Side-chain edits in an antibody against a DUF6894 protein

An arginine in a target loop, flanked by a glutamate and a valine, meets both chains of this antibody Fv. The target is a DUF6894 domain-containing protein from Methylobacteriaceae, possibly a single domain of it.

Target sequence: MPVFFFDVCARGRLETDETGLELASAEAAYLEAYAAIPGLTAELLRAGDQAVGYSFVVTNEAERVLFEIPFHEILGRP

Starting design: VH: EVTLKESGPALVKPTQTLTLTCTFSGFSLDTSHMYVGWIRQPPGKALEWLANITRRDKKTYNPSLKNRLTISKDTSKNQVVLTMTNMDPVDTATYYCARHGRPPFLVWGQGTMVTVSS VL: DIQMTQSPSSLSASVGDRVTITCLASEDISFLLAWYQQKPGKAPKLLIYAASTLHSGVPSRFSGSGSGTDYTLTISSLQPEDFATYYCQQYVSDPLTFGGGTKVEIK

Here is the predicted structure of the unmutated complex.
């Protein structure tokens, strides 16, 4: 199965995923990232940070960016 | 503002080596998730991808041209260089460099026309 | 390598027409498809990415749809400035591959 990397971009800073995750497709990778955002946002808020300016940037083994998911788009904006 | 500009010879003789330079601004190849590639278009024909190079020096090439292409970068000059050996009249095309990355995805240079003839 | 088959190769249409262009991938590309517009003598211009996401500044008459291997670009009401050549392109894997293009001409 292909491997996807779930890097986190935070206001110009990058936290790279050095492990990756084997998933059946890019669509599966999208769903994994989508599902993780609410929990990560809650952790950010508890630490006194905000989800604004955070995103997942999902890449494959060739370092190709496949898609980006801004955290705030998942949480529903007022 | 992100910009890219291609430079190199407008005319190349058959069998010669073509060297094209892409000079860019508004981003750095030292930044993750950014890479520069080359695409060509013969007159009146479809677009054909040639090569990409990433921050970690991951290089990928069009398999049909793999033995003729070399891509390299000089991040201190914000440049990417494409070399294509053994040029033939069928390689006559407009050559574009382009940055791929996060949205907006592809930002294209204006292109440079390369004619291969004796 | 993922082959992109684009149809039709050309079409003639009038201002106000609804235009549909189809792109077929040889294997599943998981919505990772872009559409470009190119006018003569100009570099391609991004219209749509991720199959259906409209790039900033692109008129809302452009839309994209599809999944798996089958993708469509639609222009709901053709305008004079829309006469151009359109290309699809997959970006799920290298080599990046483009469709053969669809030339949209005035009738």
């Amino acid at each position: 199965m292909p491997v996807f990397f779930f890097d986190v971009c935070a206001r110009g800073r990058l936290e790279t995923d050095e492990t990756g995750l084997e998933l059946a497709s890019a669509e599966a990778a999208y769903l994994e990232a989508y599902a993780a955002i609410p929990g990560l946002t809650a952790e950010l808020l508890r630490a006194g940070d905000q989800a604004v300016g955070y995103s997942f940037v999902v890449t494959n083994e060739a370092e190709r960016v496949l898609f980006e998911i801004p955290f705030h788009e998942i949480l529903g904006r007022p | 503002e992100v910009t890219l500009k291609e430079s190199g010879p407008a005319l190349v003789k058959p069998t010669q080596t073509l060297t094209l330079t892409c000079t860019f601004s508004g981003f750095s190849l030292d930044t993750s998730h950014m890479y520069v590639g080359w695409i060509r278009q013969p007159p009146g024909k479809a677009l054909e991808w040639l090569a990409n190079i990433t921050r970690r020096d991951k290089k990928t090439y069009n398999p049909s041209l793999k033995n003729r292409l070399t891509i390299s970068k000089d991040t201190s000059k914000n440049q990417v260089v494409l070399t294509m050996t053994n040029m033939d009249p069928v390689d006559t095309a407009t050559y574009y460099c382009a940055r791929h990355g996060r949205p907006p995805f592809l930002v294209w240079g204006q292109g440079t026309m390369v004619t291969v003839s004796s | 390598d993922i082959q992109m088959t684009q149809s039709p190769s050309s079409l003639s249409a009038s201002v106000g027409d609804r235009v549909t262009i189809t792109c077929l991938a040889s294997e599943d590309i998981s919505f990772l498809l872009a559409w470009y517009q190119q006018k003569p003598g100009k570099a391609p211009k991004l219209l749509i990415y991720a199959a259906s996401t409209l790039h900033s500044g692109v008129p809302s008459r452009f839309s994209g749809s599809g999944s798996g291997t089958d993708y469509t670009l639609t222009i709901s009401s053709l305008q004079p400035e829309d006469f151009a050549t359109y290309y699809c392109q997959q970006y799920v894997s290298d080599p990046l591959t483009f469709g053969g293009g669809t030339k949209v001409e005035i009738k």

That arginine is R64. Binder residues carry HC (heavy chain) or LC (light chain), and unprefixed residues are the target's. Numbering runs sequentially along each chain. The structures, and every rise or fall in binding, are predictions that no measurement has checked. Each round is compared with the current lead, initially the starting design.

1. Problem: What does LC S30->E do in CDR-L1? Solution: Computed binding stays about level, so serine remains. The glutamate keeps serine's contact with A26, hydrogen-bonds to that residue's backbone and reaches S25, all without a net gain.

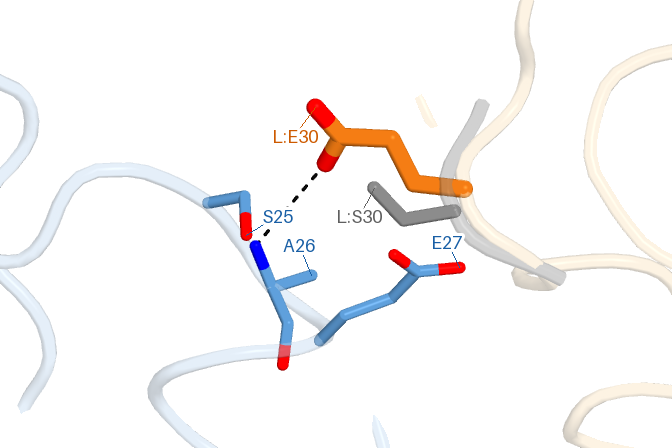
LC S30->E beside target S25, A26 and E27, with the old side chain gray, the new one orange and target residues blue. Dashes in these pictures mark polar contacts in a single prediction; the text goes by what most predictions agree on, which may be fewer bonds.

2. Problem: How does HC F105->L in CDR-H3 fare? Solution: Computed binding hardly moves, and the edit is dropped. Neither side chain contacts the target steadily. Elsewhere, HC R56 loses its salt bridge to E18 at no evident cost.

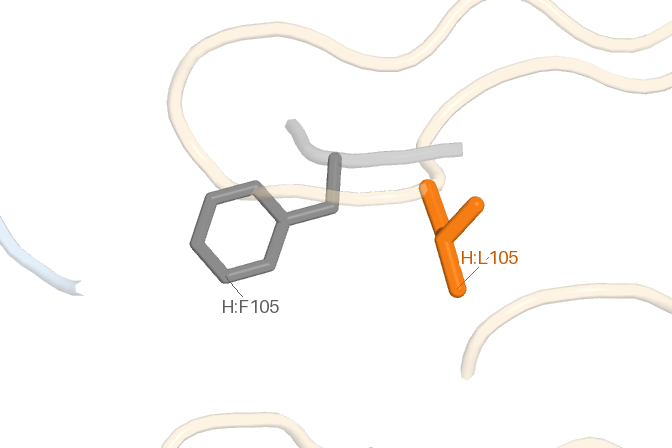
HC F105->L, with the old binder laid onto the new pose and no target residue near enough to draw.

3. Problem: What follows from HC H33->T in CDR-H1? Solution: Computed binding goes down, so histidine stays. It hydrogen-bonds to D7 and rests against D7, L14, V57 and V65, whereas the variant cannot be placed reliably. Threonine is probably too short to serve both the acid and its nonpolar neighbors.

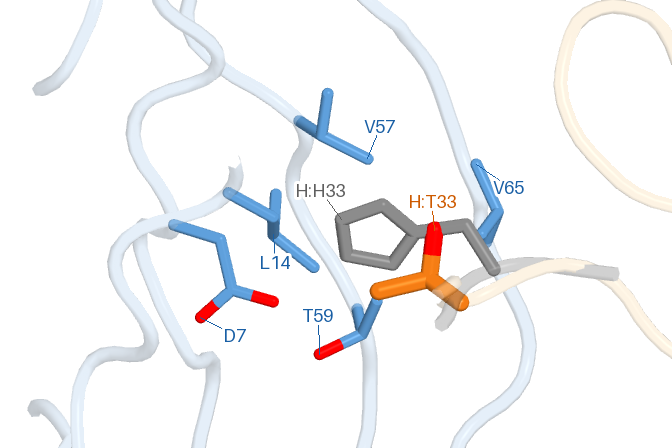
HC H33->T among target D7, L14, V57, T59 and V65.

4. Problem: What happens with LC S30->D? Solution: Computed binding falls, and the current lead stands. Serine lies against A26, but the aspartate variant's pose is uncertain. Repulsion from E27 is conceivable, though the tolerated glutamate shows that charge alone is no explanation.

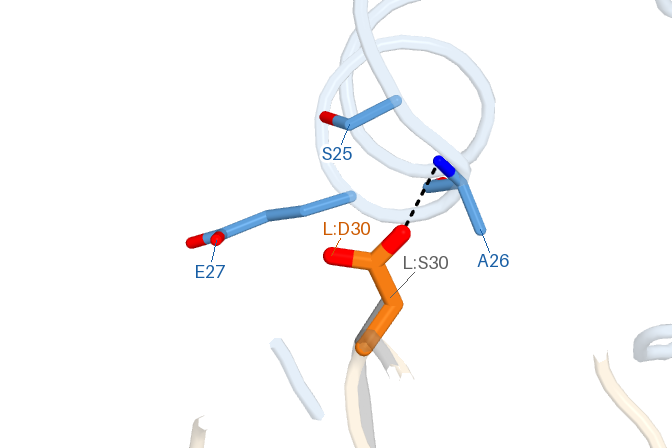
LC S30->D near target S25, A26 and E27.

5. Problem: What does HC L106->D do in CDR-H3? Solution: Computed binding goes up sharply, making this the current lead. Neither residue has a lasting target contact, but HC H100 now meets R64. The aspartate may act indirectly, by changing how the loop sits.

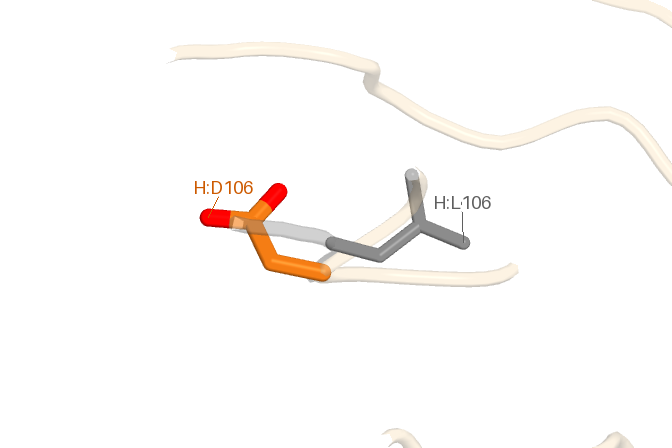
HC L106->D, with no target residue within drawing distance.

6. Problem: How do LC S30->R and LC F31->I fare together? Solution: Computed binding drops steeply, and neither is kept. The original pair covers helix residues A26, E27 and Y30, along with strand residue F67. The variant has no dependable pose, and the loss cannot be assigned to either edit.

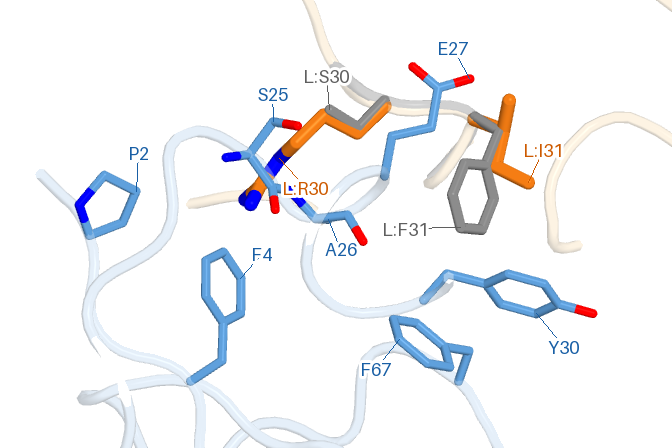
LC S30->R and LC F31->I, laid onto the earlier pose, with target A26, E27, Y30 and F67 among the residues drawn.

7. Problem: What comes of HC R102->S in CDR-H3? Solution: Computed binding is about unchanged, and arginine stays. Its contact with V57 and salt bridge to E68 vanish, leaving serine to graze V65, F67 and E68. HC H100 also leaves R64. New contacts may compensate: HC Y35 hydrogen-bonds to R64, and HC R55 meets L14.

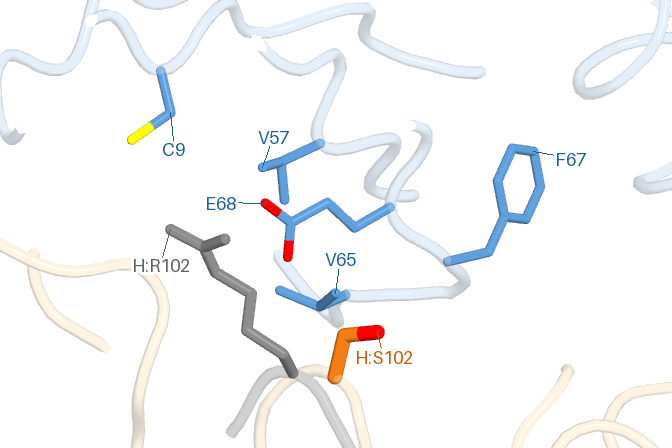
HC R102->S with target C9, V57, V65, F67 and E68.

8. Problem: What if HC G101->Q in CDR-H3 accompanies LC S30->T? Solution: Computed binding goes down, and both are discarded. Glutamine, like glycine, only brushes V65. Threonine touches E27 as well as A26, while LC F31 loses E27 and LC L32 gains F67. These shifts reveal no clear cause.

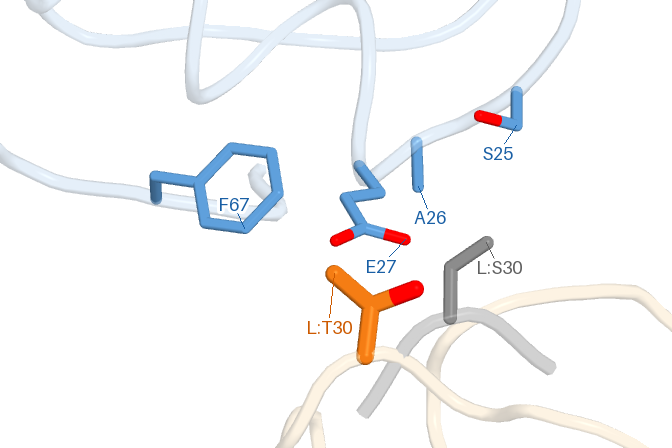
LC S30->T with target S25, A26, E27 and F67.

9. Problem: What do HC T54->K in CDR-H2 and LC V92->H in CDR-L3 do? Solution: A large fall in computed binding rules the pair out. Lysine trades threonine's hydrogen bond to E63 for one to the A62 backbone. Histidine loses valine's backbone hydrogen bond to N60 and scarcely reaches R64. HC R56 also parts from E18 and E63. Disrupted polar contacts are a likely cause, though neither edit is tested alone.

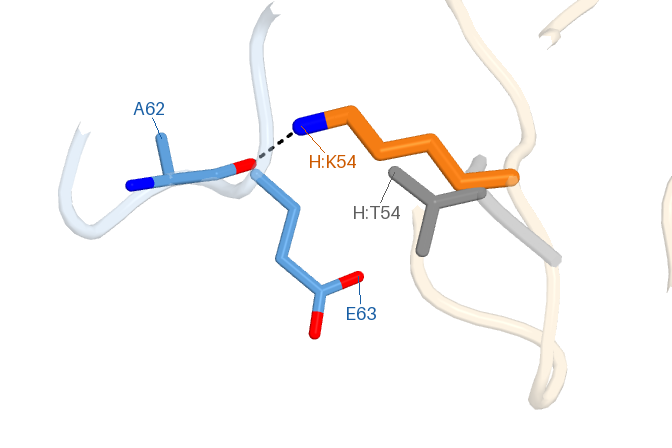
HC T54->K beside target A62 and E63.

10. Problem: How does LC L96->W in CDR-L3 fare? Solution: Computed binding declines, so leucine remains. Both side chains lie against R64, and the contacts leave the decline unexplained. The indole may be too bulky here.

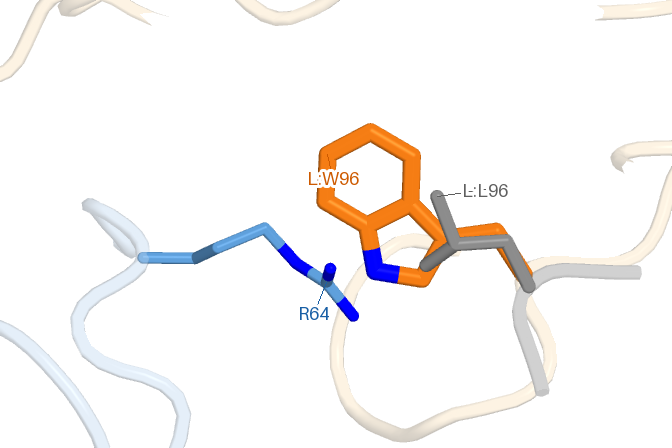
LC L96->W beside target R64.

11. Problem: What results from HC S32->P in CDR-H1 with HC R55->W in CDR-H2? Solution: Computed binding goes up, and both join the current lead. Serine only skimmed L14 and arginine had no stable contact, but proline and tryptophan both press against that leucine. HC R56 adds a salt bridge to E63, and LC S30 reaches E27. Covering L14 with nonpolar rings plausibly helps, with the credit going to the pair.

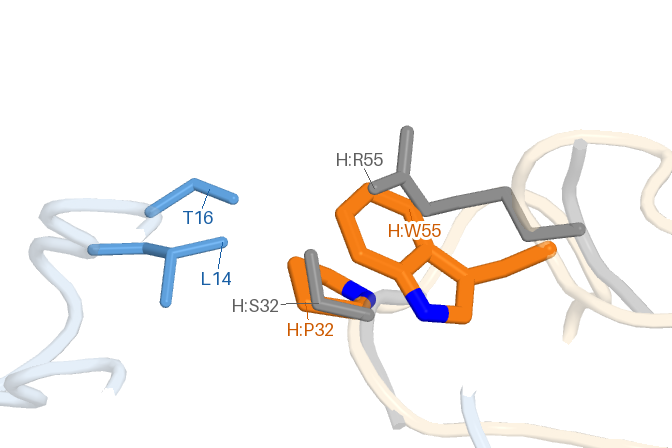
HC S32->P and HC R55->W near target L14 and T16.

12. Problem: What does HC Y35->L do in CDR-H1? Solution: Computed binding rises, and the edit is carried forward. Tyrosine spanned E63, R64 and V65, hydrogen-bonding to the E63 and V65 backbones. Leucine touches only R64, but LC Y91 gains a backbone hydrogen bond to R64 and contact with L66. The smaller residue may let the target settle closer to the light chain.

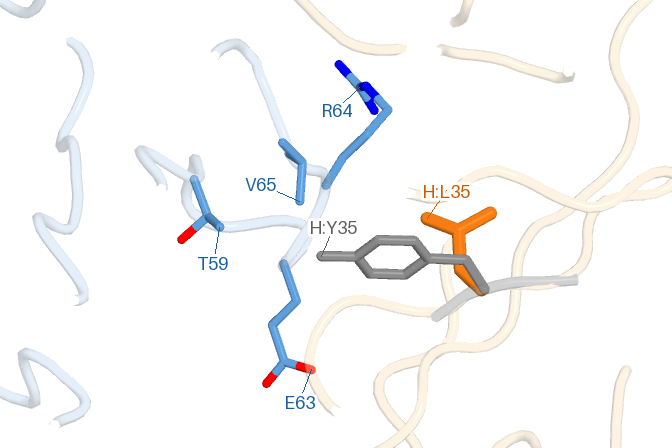
HC Y35->L with target T59, E63, R64 and V65.

13. Problem: What follows from LC F31->K in CDR-L1? Solution: Computed binding holds roughly steady, and phenylalanine stays. Lysine gives up the contacts with Y30 and F67, and LC Y91 loses L66. This aromatic packing therefore seems dispensable in the current lead.

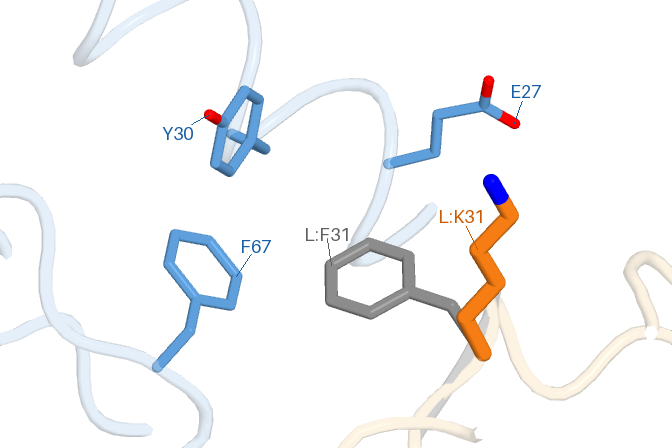
LC F31->K near target E27, Y30 and F67.

14. Problem: How does LC S93->K in CDR-L3 fare? Solution: There is little change in computed binding, so the edit is set aside. Either residue makes only glancing contact with R64, suggesting a peripheral position. Elsewhere, LC F31 regains E27.

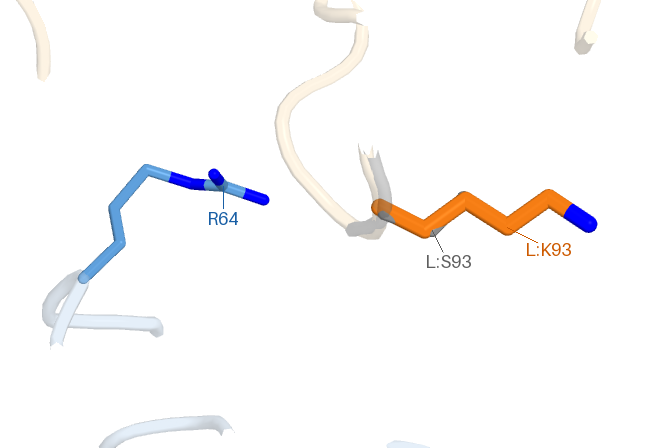
LC S93->K near target R64.

15. Problem: What comes of HC T60->N in CDR-H2 with HC H100->Y in CDR-H3? Solution: Computed binding is about the same, and neither is adopted. Asparagine keeps the A62 contact and adds a hydrogen bond to its backbone. Tyrosine keeps R64 and extends to V65, bonding to its backbone. HC N52 also bonds to R64, but the lost hydrogen bonds of LC S30 to E27 and LC Y91 to R64 may offset these gains.

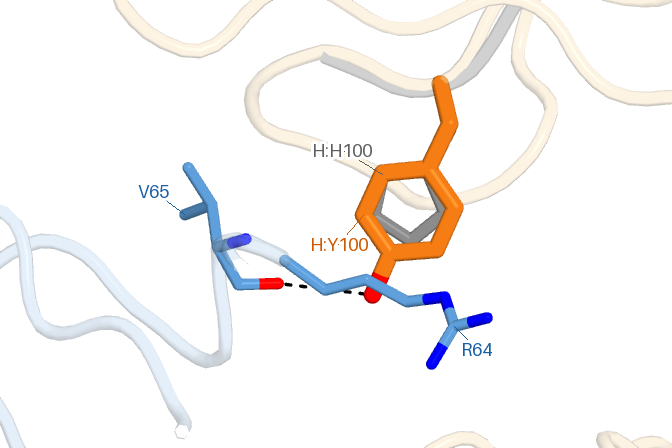
HC H100->Y with target R64 and V65.

16. Problem: What if HC H100->Y is paired with HC T60->S? Solution: Computed binding again stays level, leaving the current lead in place. Tyrosine hydrogen-bonds to R64 and the V65 backbone, while serine nearly loses A62 and LC Y91 leaves L66. Gains and losses may cancel.

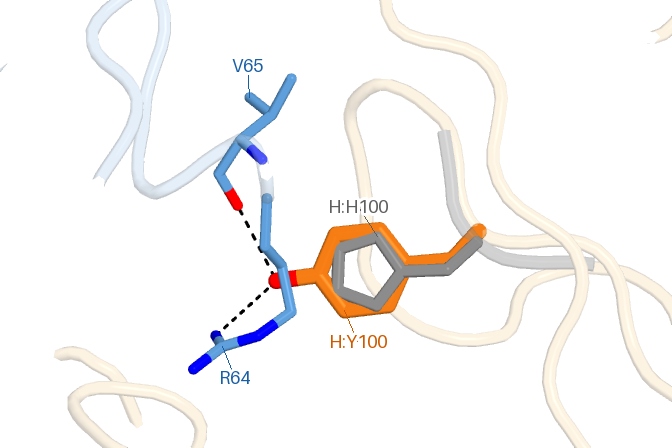
HC H100->Y in this pairing, beside target R64 and V65.

17. Problem: What do HC K58->E in CDR-H2 and LC S30->D do together? Solution: Computed binding goes far down, and both are rejected. Lysine lay against A62 and E63, whereas glutamate puts a like charge beside E63, probably causing repulsion. Aspartate shifts serine's hydrogen bond from the E27 backbone to that of A26. It lowers computed binding alone in round 4, so both edits may contribute.

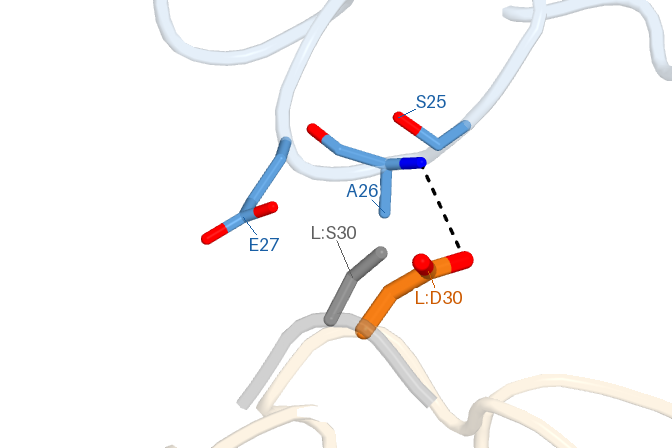
LC S30->D with target S25, A26 and E27.

The best design is the one from round 12, carrying HC S32->P, HC Y35->L, HC R55->W and HC L106->D. Its computed binding is far above the start's, and its interface is predicted with confidence.

Final design: VH: EVTLKESGPALVKPTQTLTLTCTFSGFSLDTPHMLVGWIRQPPGKALEWLANITWRDKKTYNPSLKNRLTISKDTSKNQVVLTMTNMDPVDTATYYCARHGRPPFDVWGQGTMVTVSS VL: DIQMTQSPSSLSASVGDRVTITCLASEDISFLLAWYQQKPGKAPKLLIYAASTLHSGVPSRFSGSGSGTDYTLTISSLQPEDFATYYCQQYVSDPLTFGGGTKVEIK

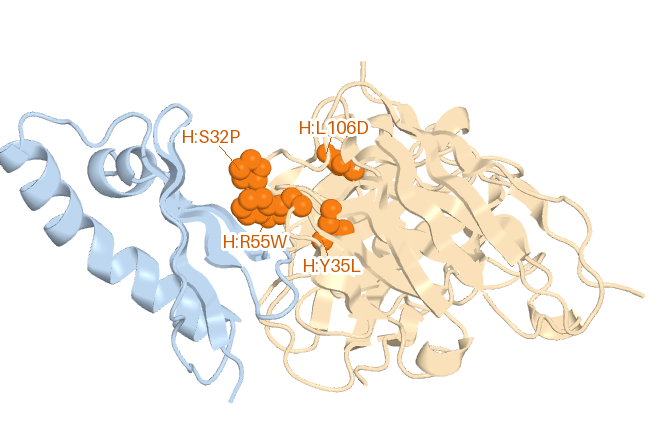
The final complex, with the target pale blue, the binder pale orange and side chains that differ from the start as orange spheres.

The predictions favor a binder that surrounds R64 with an acid at LC D94, the backbone of LC Y91, a ring at HC H100 and moderately sized nonpolar residues at HC L35 and LC L96. On the strands, they favor histidine at HC H33 for D7 and its nonpolar neighbors, and the HC P32 and HC W55 pair over L14. Acidic E63 suits the hydroxyl of HC T54 and the positive charges of HC R56 and HC K58. Aspartate is preferred at HC D106 despite having no steady contact, and nothing tried beats serine at LC S30.

HC R102 and LC F31 appear replaceable, and extra hydrogen bonds do not reliably raise computed binding. The predictions argue against threonine at HC H33, tryptophan at LC L96, aspartate at LC S30 and, on evidence from paired edits only, disturbing the partners of E63.